Engineer: The target is the sterol binding protein from Thermoplasmata: MTMEEQLRGLIDKFNKKMAEDEKMRDEVKHLTKTVNIDLDTEKYSFKLENAEIFDFSCTALNEADVVITSTPENLQKLLDKELRPMRAYLTKKITIKGKIQDLMFLKKFF

The starting antibody Fv, with its heavy chain (HC) and light chain (LC) each numbered sequentially, is: VH: QVKLVESGGGVVQPGRSLRLSCEASGFKVSHYSMHWVRQAPGKGLEWVAVIRDSGIRKYYADSVKGRFTISRDNSKNTVFMQMDSLRAEDTAVYYCHRAVGLGPDGPSYWGQGTLVTVSS VL: DIQMTQSPSTLSASVGDRVTITCRASQFISNRLAWYQQKPGKAPKLLIYKASNLESGVPSRFSGSGSETHFTLTISSLQPDDVATYYCQEYKKIPWTFGQGTKVEIK

This is the structural model for those sequences.
Amino acid sequence: MTMEEQLRGLIDKFNKKMAEDEKMRDEVKHLTKTVNIDLDTEKYSFKLENAEIFDFSCTALNEADVVITSTPENLQKLLDKELRPMRAYLTKKITIKGKIQDLMFLKKFF
Amino acid sequence: QVKLVESGGGVVQPGRSLRLSCEASGFKVSHYSMHWVRQAPGKGLEWVAVIRDSGIRKYYADSVKGRFTISRDNSKNTVFMQMDSLRAEDTAVYYCHRAVGLGPDGPSYWGQGTLVTVSS
Amino acid sequence: DIQMTQSPSTLSASVGDRVTITCRASQFISNRLAWYQQKPGKAPKLLIYKASNLESGVPSRFSGSGSETHFTLTISSLQPDDVATYYCQEYKKIPWTFGQGTKVEIK
């Protein structure tokens, strides 16, 4: 089983929240980023622009503004709320190449 | 087996409306940006509209903006285009199209097209 | 908006000839360029994506090259089955735009 459906579920939750919450949408609408998610055996990518996540794919972009690296197991723990985002980062269970502050809003979805 | 089937074309008078449908099979329309592309008789290809995989953002060619609306119904795995205030220059075969994406999501798929003729 | 200028508009060649079609973008599009083949009464068929990647099932006599703003489609040895109209398309920026097409004929 891959992380695809769970990641798509998170993206749907984010996009729904952006449609419902004007203040949160305003917080993030200035960001334009391409993101790779590298989970060892699985690779994903998406775009963030104008408070929308789109172009989700089960492959990595050749170049991305941000690269998030982890494992399916650690991502599953984050989704299950068994691992907090900041602890995962500090213990290197998730690593981020790029401007991490531009992605801090994602903590709210874990 | 990816398949796209367009329907809803026909002959109408200027100022009238038509609604095109594009039924997809072999993939979920919510996983891809879905497009409409048209081709007037004897002419080249013209991009018309897109609905992003997110379903949130929709974009239109200037020639149709304000008159055409792209939409989709995920439960029916179908993309629509509502065409209002039709003009003679809208006469074309309309193709539903799943475009080449950013990753190795494989081949670009086109439906067979549906003809829209706008004439007096 | 990006303008795609395709040349020539019509090309007539003999079977076995090397055929080259060019496409120029008015702005930088990196490698976000596709080539399509369209036969009368049919939907377009993808030949090349990302400027140079050959789509599965497309004969190896087709190749694409170029980057940034100047791109070419080459048919190394023209065959009767290659009689068609060819379009380039940028997919870097909405609105996506197509070249005006190149009709390839056999002499």

Analyst: All structures and binding changes here are computed predictions, not laboratory measurements.

Engineer: What happens with HC R52N, L102I and P104Q?

Analyst: The modelled interface deteriorates sharply. In the starting design, HC R52 in CDR-H2 forms a salt bridge with target E52 and rests against target F54. In CDR-H3, L102 meets target K47, D55 and L61, and P104 meets target T59. Asparagine lacks arginine's reach and charge, but this candidate has no reliable pose to show which change matters.

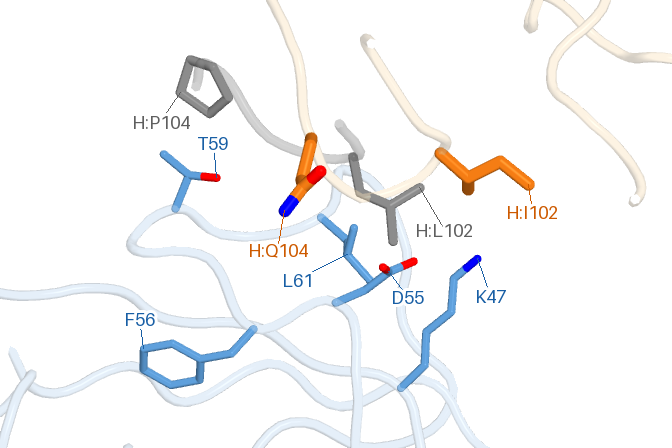
HC L102I and P104Q overlaid on the earlier pose near target K47, D55, T59 and L61, with old side chains gray, new ones orange and target residues blue. Here and below, any dashes link polar atoms that lie close in one sampled model; the text goes by what most predictions agree on, which may be fewer bonds.

Engineer: How about HC R57F with V100N?

Analyst: Computed binding drops steeply. HC R57 in CDR-H2 supplies another salt bridge to target E52 and a hydrogen bond to the target N50 backbone, and phenylalanine can make neither. HC V100 in CDR-H3 has no stable contact to lose. The candidate's placement is too uncertain to describe new contacts.

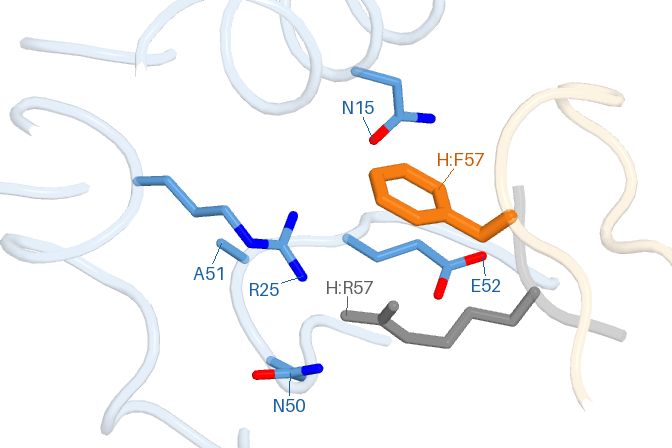
HC R57F with target N15, N50 and E52.

Engineer: And HC D53L plus P104E?

Analyst: That ranks far worse, with no dependable pose. HC D53 hydrogen-bonds to the backbone of target D55 and F56, which a leucine side chain cannot do. P104E also brings charge to the contact with target T59, so either mutation could contribute.

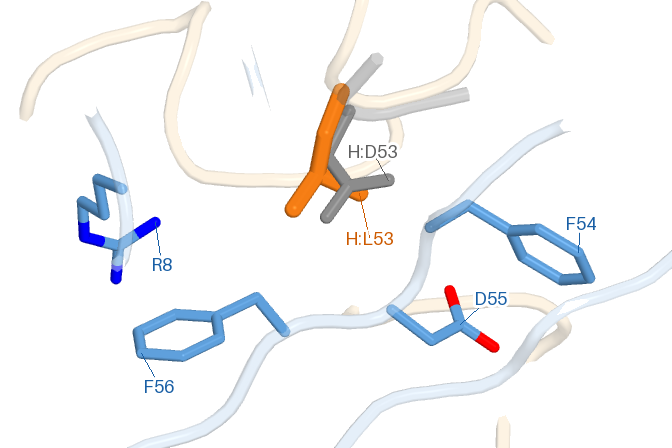
HC D53L overlaid on the earlier pose near target F54, D55 and F56.

Engineer: What do HC S54T, R57Y and L102F do?

Analyst: The modelled interface gets much worse. HC S54 and R57 both make polar contacts with target E52. Threonine keeps the hydroxyl but adds a branch, tyrosine removes the charge, and phenylalanine enlarges the CDR-H3 contact. How they would fit is unresolved.

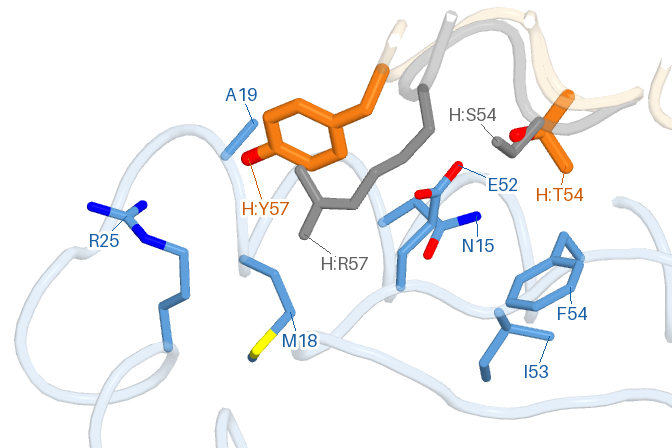
HC R57Y and S54T with target N15, M18, A19 and E52.

Engineer: Suppose we combine HC H31Y, R57N and G103A.

Analyst: Computed binding falls a long way. HC H31 in CDR-H1 lies against target R8, and G103 only grazes target S57. Asparagine gives up the HC R57 salt bridge, but without a trustworthy pose I can't single that out.

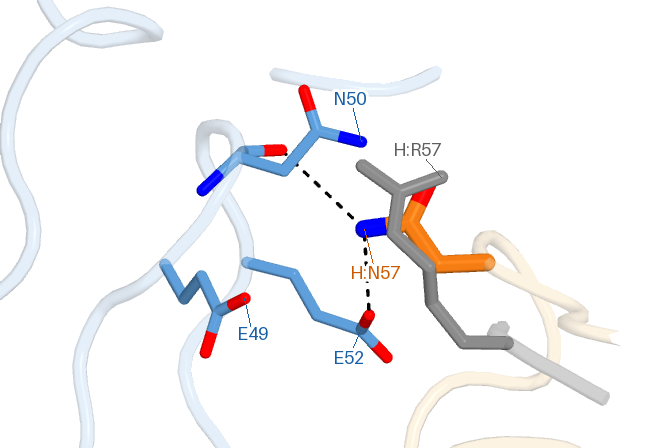
HC R57N with target E49, N50 and E52.

Engineer: What about just HC R57Y and G103A?

Analyst: This candidate ranks worse, so the starting sequence remains the working design. The pose moves, and HC Y57 lies against target N15 and E52 in place of arginine's polar bonds. HC A103 makes only glancing contacts. HC Y59 gains a hydrogen bond to target E52 while S54 loses one. LC R32 also approaches target K47, a potentially repulsive pairing.

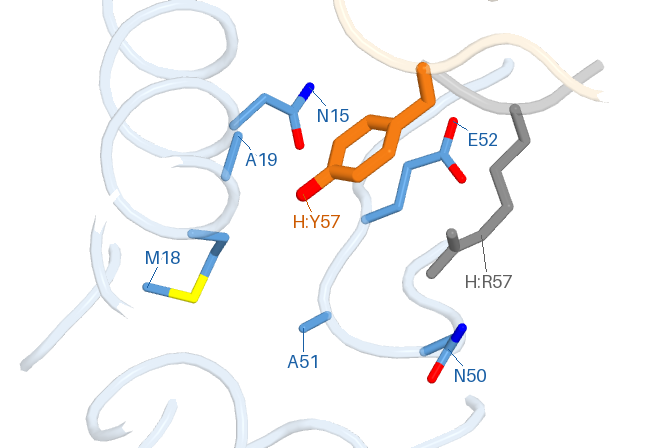
HC R57Y with target N15, N50 and E52.

Engineer: How do HC D53E, R57F and G101F fare?

Analyst: The modelled interface improves, and this becomes the working design. HC E53 keeps the hydrogen bonds to the target D55 and F56 backbone. In a shifted pose, HC F57 trades arginine's polar bonds for contact with target N15 and E52, I56 reaches target K16, and Y59 replaces S54 as a hydrogen-bond partner of target E52. HC F101 makes no persistent contact. R57F fared badly alongside V100N, so its value seems to depend on its companions.

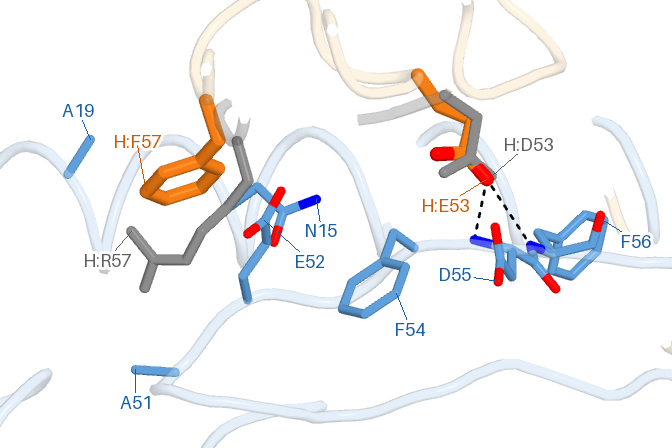
HC D53E and R57F with target N15, E52, D55 and F56.

Engineer: From there, what about HC R52L, E53D and G103E?

Analyst: It ranks much worse, and no clear pose emerges. Leucine removes the remaining salt bridge to target E52, aspartate shortens the side chain bonding to the target backbone, and glutamate adds bulk and charge beside target S57. Their effects can't be separated.

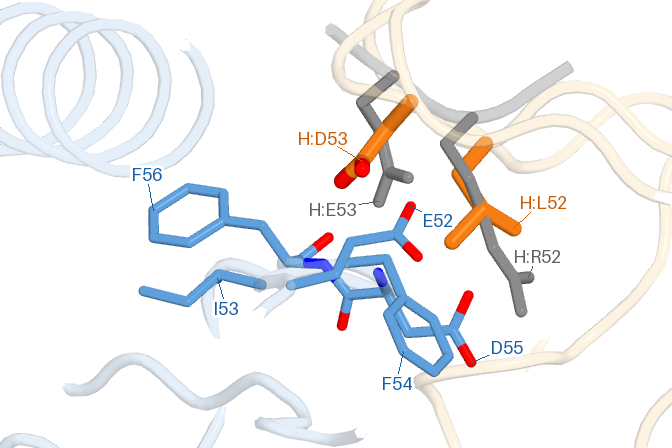
HC E53D and R52L overlaid on the earlier pose near target E52, F54, D55 and F56.

Engineer: And HC R52L with S54A?

Analyst: Again computed binding goes far down, with placement uncertain. Alanine strips the hydroxyl from HC S54, which now touches target N15. Losing HC R52 is common to this candidate and the previous one, which suggests that its charge pairing with target E52 matters.

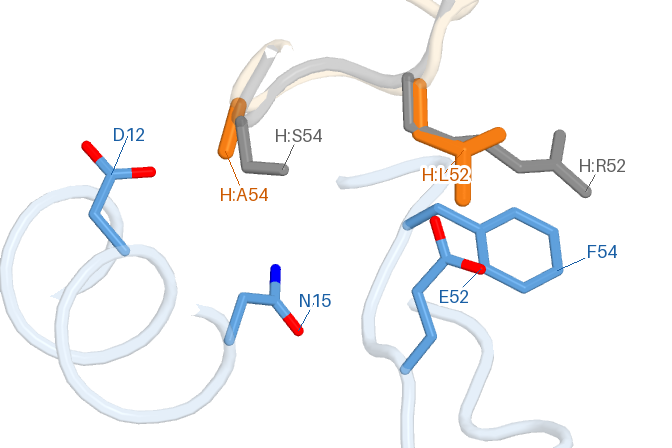
HC R52L and S54A overlaid on the earlier pose near target N15, E52 and F54.

Engineer: What comes of HC H31R and E53K?

Analyst: The interface deteriorates badly in the prediction, leaving no credible pose. Arginine would put positive charge beside target R8. Lysine might seem suited to the nearby target D55, but it cannot accept hydrogen bonds from the backbone as glutamate can.

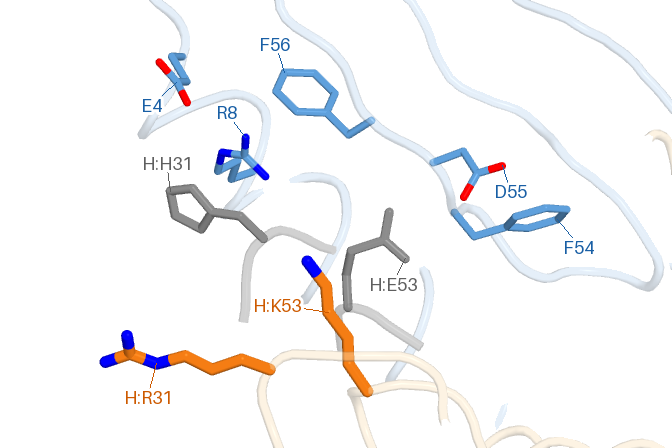
HC E53K and H31R with target R8, D55 and F56.

Engineer: How does HC R52K with P104Y do?

Analyst: Far worse in the ranking. HC K52 still touches target E52 but loses the salt bridge and the contact with target F54, so positive charge alone may not replace arginine's broad guanidinium group. HC Y104 also loses proline's contact with target T59, and LC R32 moves close to target K47.

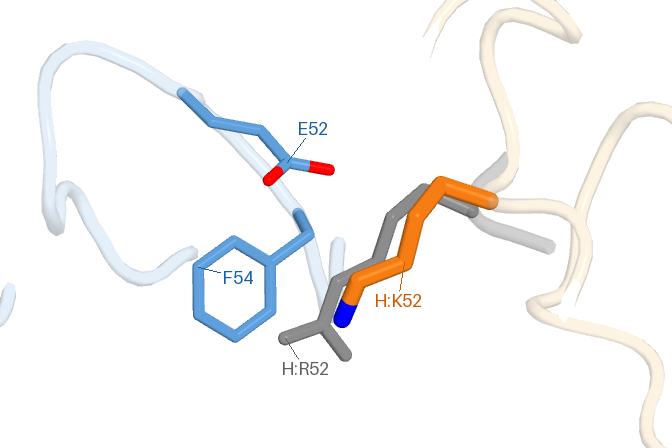
HC R52K with target E52 and F54.

Engineer: What about HC Y59R, L102G and P104Y?

Analyst: Computed binding declines heavily. HC R59 loses tyrosine's hydrogen bond to target E52, and G102 has no side chain to meet target L61. HC Y104 touches target C58 instead of T59. The pose changes and the HC R52 salt bridge breaks, which a regained bond from HC S54 to target E52 apparently cannot offset.

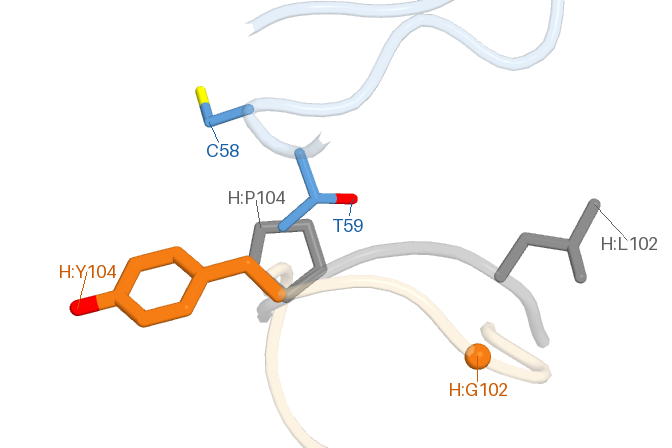
HC L102G and P104Y near target C58 and T59, with the old binder overlaid on the new pose.

Engineer: And HC R52M, L102D and P104S?

Analyst: The candidate ranks far below the working design and has no settled pose. Methionine is long but cannot form a salt bridge with target E52. Aspartate puts charge where leucine meets the hydrophobic target L61, and serine relaxes proline's constraint on CDR-H3. Any of these could hurt.

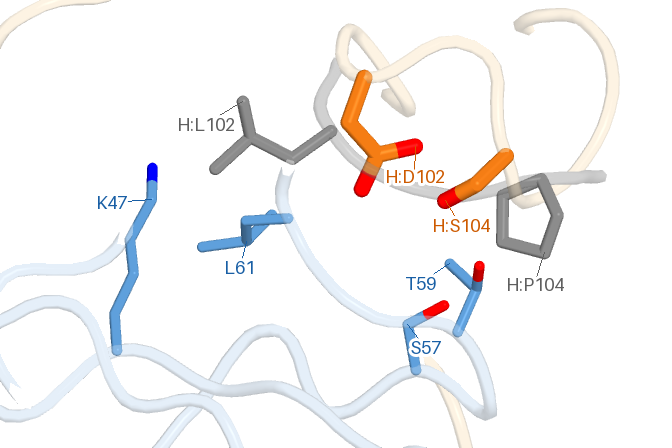
HC L102D and P104S overlaid on the earlier pose near target K47, T59 and L61.

Engineer: What happens with HC V100N and LC R32E?

Analyst: Computed binding goes up, and both mutations join the working design. HC V100 simply leaned on target D55, whereas asparagine adds hydrogen bonds to the target D55 and F56 backbone. In CDR-L1, R32 had no stable contact, but E32 forms a salt bridge with target K47. HC F57 also reaches target A19, while P104 leaves target T59. Either mutation could explain the gain.

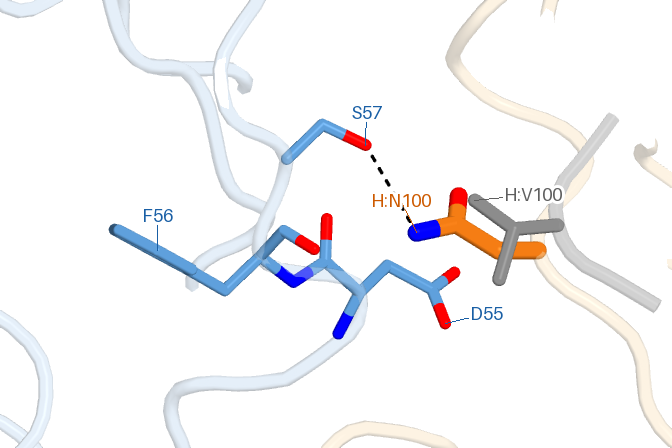
HC V100N with target D55, F56 and S57.

Engineer: How about HC D105E and LC E32D?

Analyst: The ranking is essentially unchanged, so the working design stays. HC E105 only brushes the target, much as aspartate did. The shorter LC D32 loses the salt bridge to target K47, which suggests that this bridge is not essential.

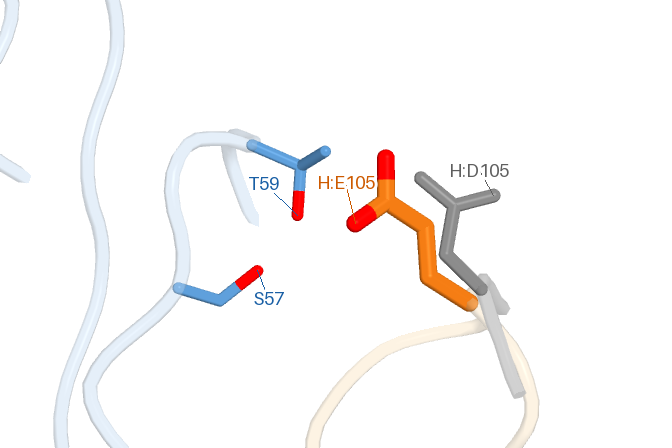
HC D105E with target S57 and T59.

Engineer: And LC E32I with K92S?

Analyst: The modelled interface deteriorates. Isoleucine removes both the bridge and the negative charge near target K47. LC position 92, in CDR-L3, is marginal either way, grazing target E49 before and K47 after. HC P104 regains target T59, but N100 loses its bond to the target D55 backbone. Since aspartate was tolerated, charge may matter more than the bridge, though K92S clouds that inference.

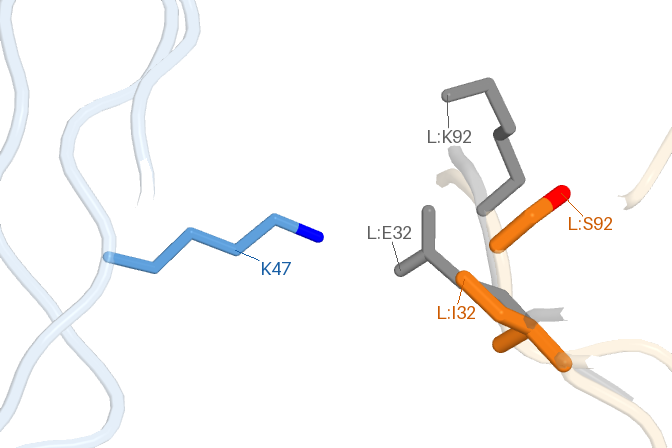
LC K92S and E32I with target K47.

Engineer: What do HC I56V and LC W96F give?

Analyst: They rank better and are carried into the working design. HC V56 keeps isoleucine's contacts with target N15 and K16 and adds A19, while S54 gains hydrogen bonds to target D12 and N15. The smaller side chain may let CDR-H2 settle against this helix. LC position 96 has no lasting target contact in either form, though an indirect effect is possible.

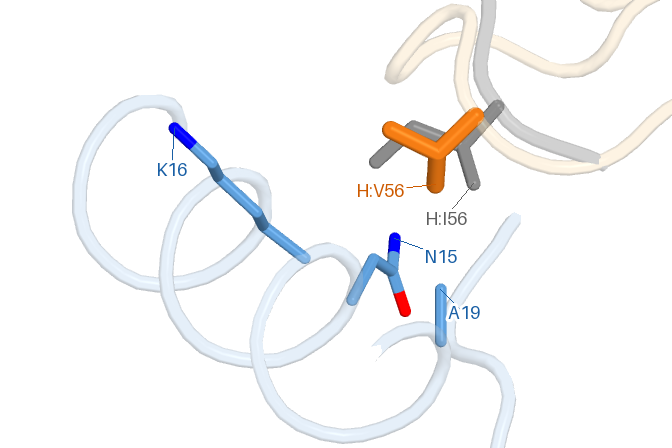
HC I56V with target N15, K16 and A19.

Engineer: What about HC E53D, V56I and F57R?

Analyst: Computed binding goes down sharply with these starting residues restored. HC D53 keeps the backbone hydrogen bonds, and R57 recovers its bonds to target E52 and N50. However, position 57 gives up target N15, M18 and A19, I56 retains only target N15, and S54 swaps target D12 for E52. Broad contact with the helix seems worth more here than an extra salt bridge.

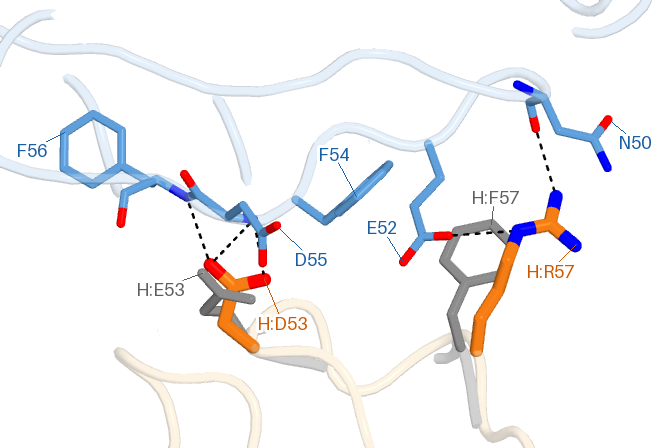
HC F57R and E53D near target N50, E52, D55 and F56, with the old binder overlaid on the new pose.

Engineer: Which design is best overall?

Analyst: The one with HC D53E, I56V, R57F, V100N and G101F plus LC R32E and W96F. It ranks far better than the start, and its predicted interface is confident: VH: QVKLVESGGGVVQPGRSLRLSCEASGFKVSHYSMHWVRQAPGKGLEWVAVIRESGVFKYYADSVKGRFTISRDNSKNTVFMQMDSLRAEDTAVYYCHRANFLGPDGPSYWGQGTLVTVSS VL: DIQMTQSPSTLSASVGDRVTITCRASQFISNELAWYQQKPGKAPKLLIYKASNLESGVPSRFSGSGSETHFTLTISSLQPDDVATYYCQEYKKIPFTFGQGTKVEIK

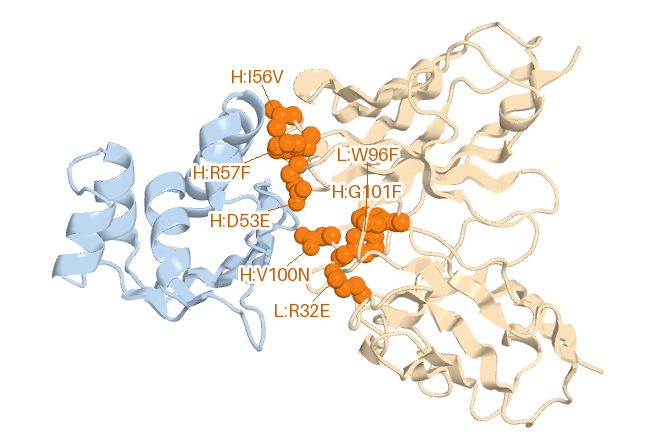
The final complex, with the target pale blue, the binder pale orange and side chains that differ from the start as orange spheres.

Engineer: So what does this target want from a binder?

Analyst: The predictions favor a CDR-H2 that spans the target's helix and the strand carrying E52 and F54. That means arginine at HC 52 and tyrosine at 59 to engage target E52. Against the helix, they favor a small hydroxyl at HC 54, compact valine at 56 and phenylalanine at 57, with H31 beside target R8.

The target's D55 to S57 loop suits hydrogen-bonding side chains, here HC E53 and N100, even though E53 sits near a like charge. The backbones of HC F101 and L102 also bond to target D55, and the leucine side chain lies against target F46, K47 and L61. An acidic residue at LC 32 complements target K47.

Every candidate that replaces HC R52 or L102, or removes the acid at HC 53, ranks far worse, as does reverting HC 53, 56 and 57 together. Those are the changes to avoid, although every mutation came with others, so the evidence is firmer for combinations than for single residues.